# Reading a nanobody interface on an IF5A C-terminal domain, one substitution at a time

The target is the C-terminal domain-containing part of translation elongation factor IF5A from Tylenchina, a group of nematodes; the chain shown may be just one domain of the protein. IF5A proteins assist the ribosome during protein synthesis. All the structures and rankings discussed below were computed, and none has been measured at the bench.

Target sequence: MDVPVVKRKEYQLLSINDDSYVSLMDLDTCETKDDLKLPEGQLGDEIKQAFEKDESSISLAVVAACGEEAILGWKTMTK

The site is mostly a strand surface with loops around it. Its strands present a nonpolar patch, L14, M25 and C30, beside small polar residues such as S15, S23 and T32. The nearby loops add charge: D28 on one, D54 and E55 on another, and K79 near the chain's end.

The binder is a nanobody of 120 residues, numbered here sequentially along the chain.

Starting binder: QVQLQESGGGLVQPGGSLRLSCAASGSTGRKVLMGWYRQTPGNQRELVATIMRFGMLKYADSLKGRFTISRENAENTVYLQMNSLKPEDTAIYYCKYLEVDRHGRVPEYWGQGTQVTVSS

In the starting model, CDR1 places binder L33 on target M25 and C30, while binder R30 forms a salt bridge with target E55. CDR2 contributes T50 on C30, M52 on M25, F54 on S56 and K58 on D28. CDR3 reaches T32 through L98 and E108, and L14 and S23 through V106.

Each variant below is compared with the parent, meaning the best design so far. A variant replaces the parent only if it comes out ahead.

## 1. L98I

This substitution in CDR3 swaps one nonpolar side chain for another of the same size but different branching. The variant comes out ahead in the prediction and becomes the parent. L98 sits against target T32; I98 has only a slight contact with M25. The binder also shifts in its modelled pose, and R30 gains contact with E55 while L47 reaches C30. Contacts from Y37, K58 and K96 are lost, so the local change at 98 doesn't explain the gain; the new pose may.

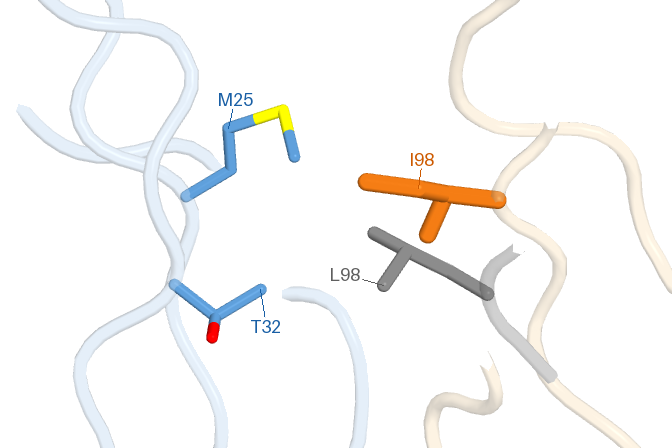
Close-up of L98I with target residues M25 and T32; the old side chain is gray, the new one orange and the target's residues blue. Only one of the repeated predictions is pictured each time, with dashes for its possible hydrogen bonds; the text follows the consensus of the predictions, so the two can differ.

## 2. I98E

The same CDR3 position now receives a negatively charged side chain. The variant comes out far behind in the prediction, so I98 stays. I98 lightly touches target M25, and E98 does little more, brushing M25 and T32. The likely problem is a charge placed near nonpolar M25 with no positively charged target partner in contact. H103 gains hydrogen bonds with D18, but they evidently don't compensate.

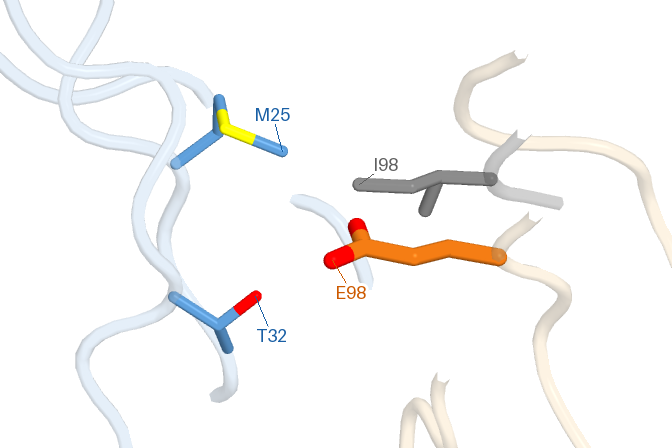
Close-up of I98E with target residues M25 and T32.

## 3. L33H + V100H

Two nonpolar residues, one in CDR1 and one in CDR3, both become histidine. In the prediction this variant comes out far behind, and the parent is kept. In the parent, L33 rests on target M25 and C30, and V100 on L14. The model finds no placement for the double variant that can be trusted, so there are no new contacts to interpret. Putting two polar rings where the parent has nonpolar contacts is a plausible cause, but the pair can't be separated here.

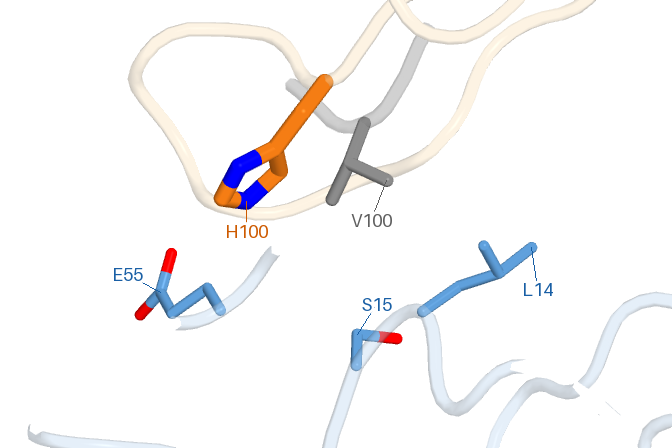
Close-up of V100H, with the variant laid onto the earlier design's pose, and target residues L14, S15 and E55.

## 4. R30K + V106I

R30 in CDR1 keeps its positive charge as lysine, and V106 in CDR3 becomes the larger isoleucine. The variant comes out behind in the prediction and isn't carried forward. R30 has a salt bridge with target E55 and side-chain hydrogen bonds to the backbone of L14 and E55; K30 keeps only the salt bridge. I106 actually touches more of the target than V106 did, adding S23 and T32 to L14. The loss of arginine's extra hydrogen bonds may therefore matter more, though neither substitution is tested alone.

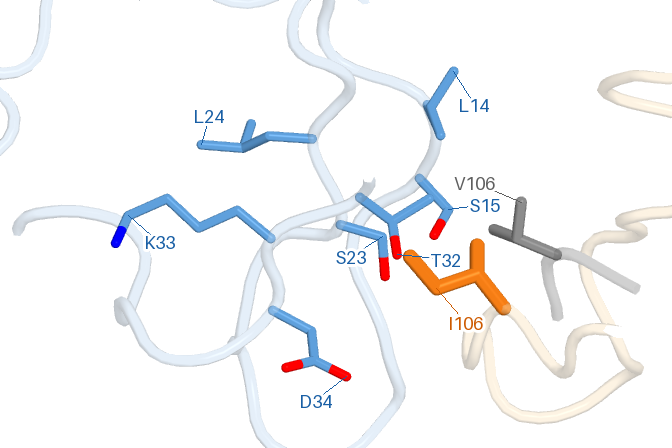
Close-up of V106I with target residues L14, S15, S23, L24, T32, K33 and D34.

## 5. G55D + E108H

One substitution adds a negative charge in CDR2; the other removes one in CDR3. Together they come out ahead in the prediction, and the variant becomes the parent. Neither G55 nor D55 has a lasting contact with the target. E108 has none in the parent either, whereas H108 hydrogen-bonds to T32 and lies against it. Histidine can offer both polar and ring contacts to threonine, so H108 is the likelier contributor, but the pair shares the credit.

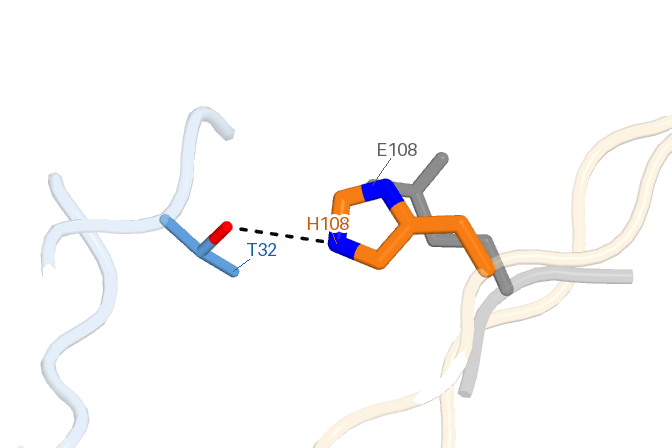
Close-up of E108H with target residue T32.

## 6. L33D + V106T

A negative charge enters CDR1, and a nonpolar CDR3 side chain becomes polar. This variant comes out far behind in the prediction, leaving the parent in place. L33 covers target M25 and C30; D33 keeps M25 but loses C30. T106 still meets L14 and adds S23. R30 also loses its packing and backbone hydrogen bond at E55. Aspartate's charge probably suits the nonpolar M25 and C30 poorly, though V106T may contribute to the loss.

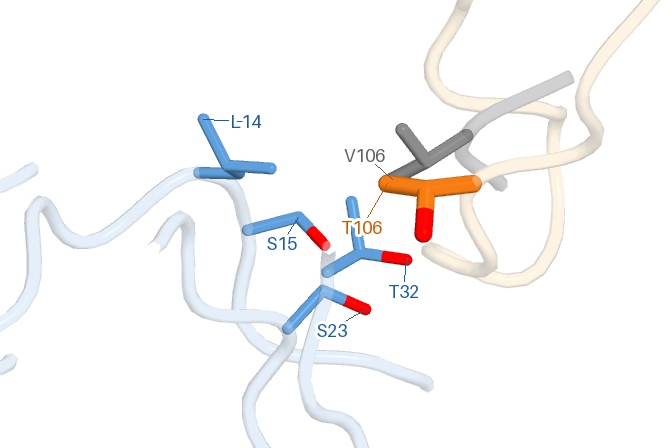
Close-up of V106T with target residues L14, S15, S23 and T32.

## 7. R30T + K58F

Both substitutions remove a positive charge, one from CDR1 and one from CDR2. The prediction puts the variant far behind, and the parent remains. R30's salt bridge and hydrogen bonds disappear, since T30 has no lasting contact with the target. K58 hydrogen-bonds to the backbone of D28 and touches C30; F58 lies on both residues but without that hydrogen bond. Losing two positive charges near acidic E55 and D28 is a reasonable explanation for the pair, not for either one alone.

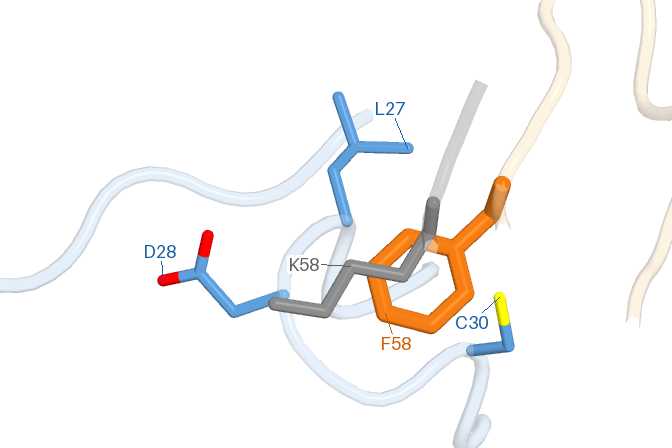
Close-up of K58F with target residues L27, D28 and C30.

## 8. T50P + I98F

Proline enters CDR2, and a bulky aromatic ring enters CDR3. The variant comes out far behind in the prediction and is dropped. T50 touches target C30, while P50 makes no lasting contact. F98 is better placed on paper, sitting on M25 and T32 where I98 only grazes M25 and C30. The modelled pose shifts, however, and L47 and M52 both lose C30. The larger ring or the rigid proline could be responsible; the contacts don't say which.

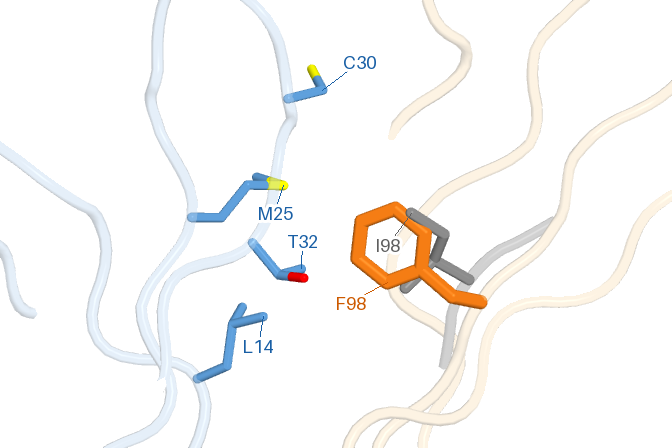
Close-up of I98F with target residues L14, M25, C30 and T32.

## 9. R53Y + P107L

In CDR2 a charged side chain becomes aromatic, and in CDR3 a proline becomes leucine. The variant comes out ahead in the prediction and is the new parent. R53 contacts target Q12 and S56 and hydrogen-bonds to the backbone of S56; Y53 keeps only the packing on S56. Position 107 has no lasting contact before or after. Elsewhere, V32 and M52 gain M25, and K58 forms a salt bridge with D28. Those gains may explain the result, but which substitution brings them is unknown.

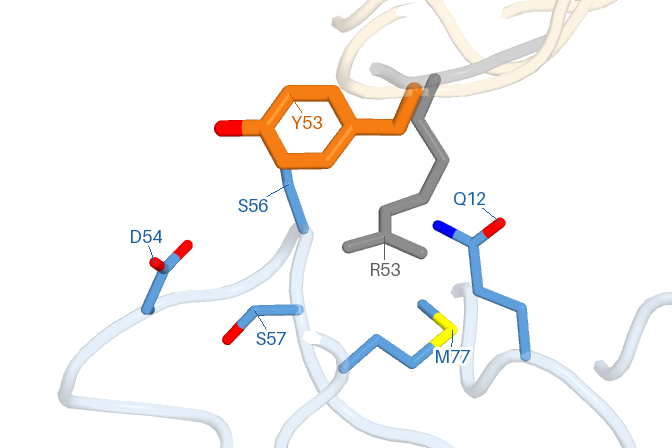
Close-up of R53Y with target residues Q12, D54, S56, S57 and M77.

## 10. V100P + V106T

Two CDR3 valines change, one to rigid proline and one to polar threonine. In the prediction the variant lands far behind, so both valines stay. V100 only grazes target L14 and S15, and P100 sits on S15. T106 keeps V106's contact with L14 and adds S23. The local contacts therefore don't account for the drop. The loss of V32's contact with M25 and of the K58 salt bridge with D28 may be part of it.

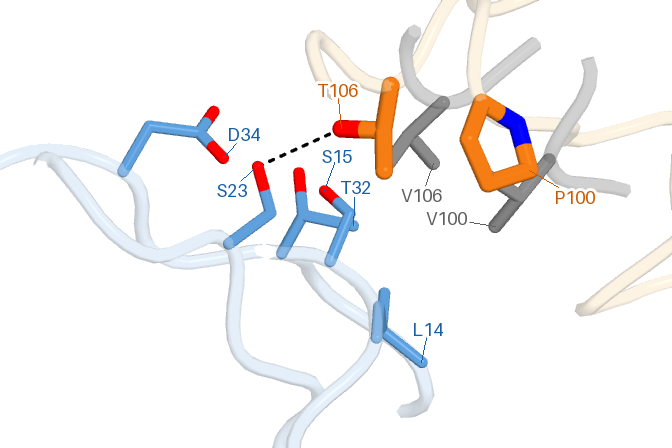
Close-up of V106T and V100P with target residues L14, S15, S23, T32 and D34.

## 11. L33T

This CDR1 substitution is made alone, exchanging a nonpolar side chain for a smaller, polar one. It comes out far behind in the prediction, and L33 is retained. L33 covers target M25 and C30, while T33 reaches only M25. R30 also loses its packing on E55 and its hydrogen bonds to the backbone of L14 and E55. Less nonpolar surface facing M25 and C30 is the probable reason.

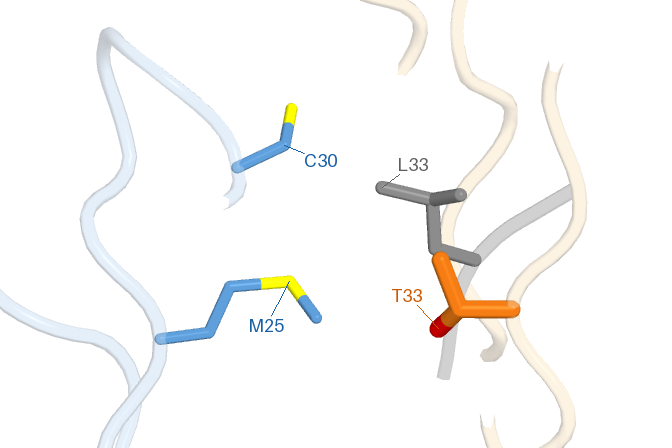
Close-up of L33T with target residues M25 and C30.

## 12. T50A

This CDR2 substitution trims threonine to alanine. The variant comes out level with the parent in the prediction, so the parent stays as it is. T50 touches target C30, and A50 has no lasting contact. L47 and M52 lose their contacts with C30 too. Since the ranking hardly moves, these contacts seem to count for little in the prediction.

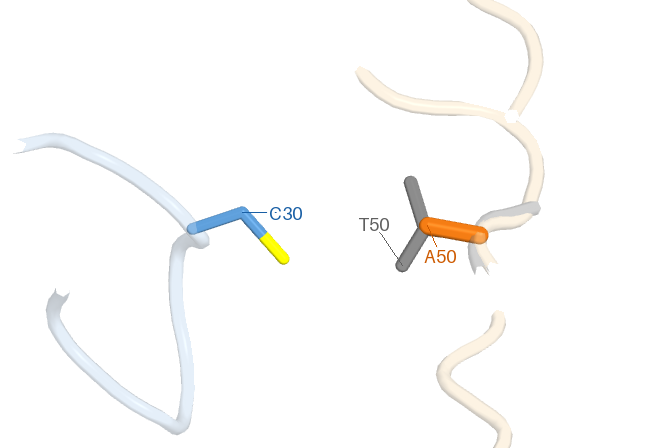
Close-up of T50A with target residue C30.

## 13. R30L + Y53F

CDR1 loses a positive charge, and CDR2 loses a tyrosine hydroxyl. The variant comes out behind in the prediction, and the parent holds. R30 pairs with target E55 by charge and hydrogen-bonds to the backbone of L14 and E55; L30 merely packs against E55. F53 stays on S56, just as Y53 did. The missing charge opposite E55 is the likelier cause, although the two changes arrive together.

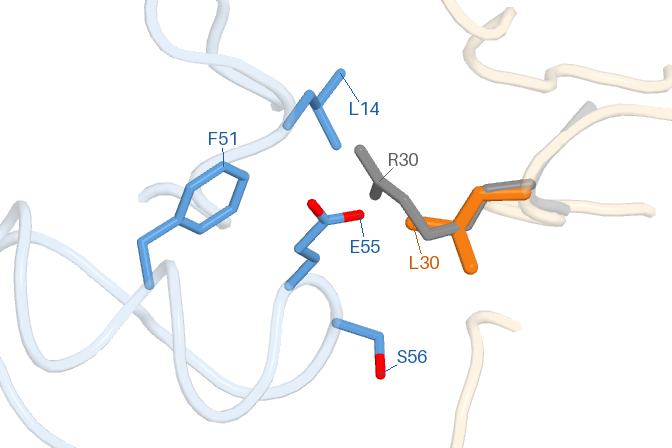
Close-up of R30L with target residues L14, F51, E55 and S56.

## 14. D55G

This single CDR2 substitution removes a negative charge and restores the glycine of the starting design. It comes out level in the prediction, and the parent, with D55, is kept. D55 only grazes target K79, and G55 makes no lasting contact. F54 moves from K79 to Q12 and L27. So slight a contact fits a result with no clear change.

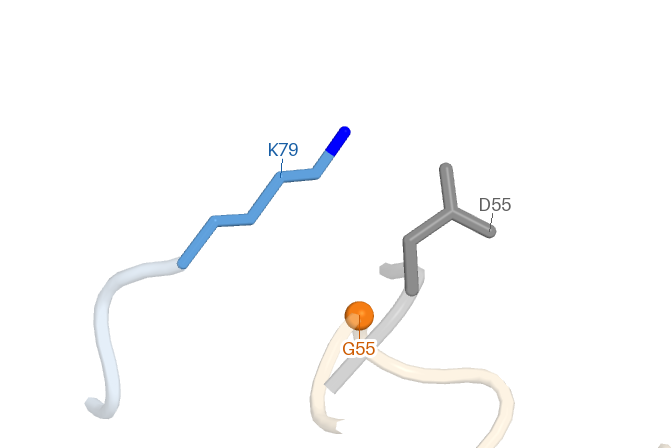
Close-up of D55G with target residue K79.

## 15. M52L + H108E

CDR2 swaps one nonpolar side chain for another, and CDR3 returns to the starting glutamate. The variant comes out behind in the prediction, and the parent is unchanged. M52 covers target M25 and C30, but L52 only M25. H108 hydrogen-bonds to T32 and packs there, while E108 just grazes it. Both positions lose contact, so the drop can't be assigned to one.

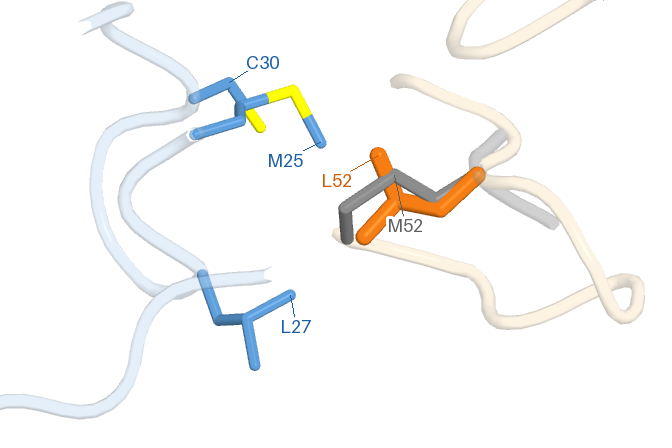
Close-up of M52L with target residues M25, L27 and C30.

## 16. R30S + F54W

CDR1 loses its positive charge again, this time to a small polar side chain, while CDR2 gains a larger aromatic. The variant comes out behind in the prediction and isn't adopted. S30 keeps none of R30's contacts with target L14 and E55. W54 packs on Q12, S56 and M77, but the backbone hydrogen bond from position 54 to K79 is gone. The wider reach of tryptophan doesn't rescue the pair, perhaps because the charge pairing with E55 is missing.

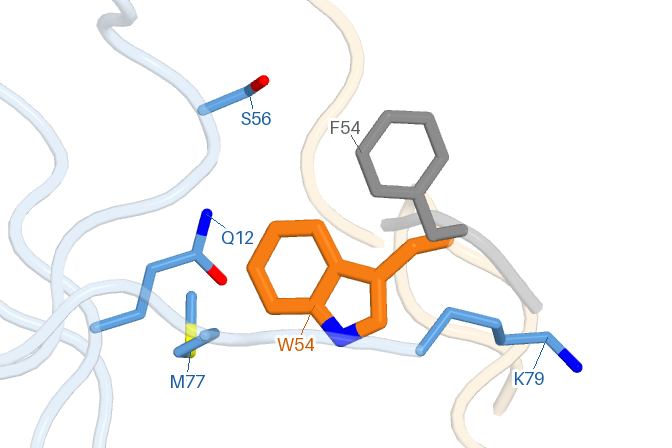
Close-up of F54W with target residues Q12, S56, M77 and K79.

## The overall best

The best design is the parent set by R53Y + P107L, which also carries L98I, G55D and E108H. It comes out far ahead of the starting binder in the prediction, and its modelled interface is confident.

Final binder: QVQLQESGGGLVQPGGSLRLSCAASGSTGRKVLMGWYRQTPGNQRELVATIMYFDMLKYADSLKGRFTISRENAENTVYLQMNSLKPEDTAIYYCKYIEVDRHGRVLHYWGQGTQVTVSS

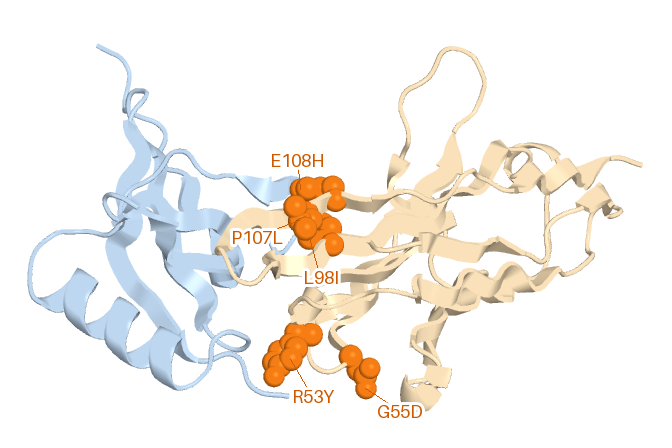
The whole final complex, with the target pale blue, the binder pale orange and the side chains that differ from the start as orange spheres.

## What this target wants from a binder

The predictions favor a nonpolar centre with positive charge at its edges. The clearest position is 33, which faces target M25 and C30: leucine is favored, and threonine alone is enough to put a variant far behind. Aspartate and histidine fare as badly, though each was tried with a partner.

Position 30 favors arginine, which answers E55 with charge and reaches the backbone of L14 and E55. Lysine, threonine, leucine and serine all come out behind, but always beside another substitution, so the lesson is consistent rather than isolated. Lysine at 58, near D28, looks useful on similar grounds, with only one paired test behind it.

In CDR3, position 98 favors isoleucine over leucine and clearly rejects glutamate; phenylalanine fails only in company with T50P. Valine at 106, against L14, is the safest choice seen, since isoleucine and threonine appear only in losing pairs. Histidine at 108 suits T32, and tyrosine at 53 sits well on S56, but both entered with partners and neither is proven alone.

Positions 50 and 55 look tolerant: T50A and D55G each leave the prediction level. The main thing to avoid is a polar or acidic side chain facing M25 and C30. Nor is added contact a guarantee, since several variants gain it locally and still come out behind.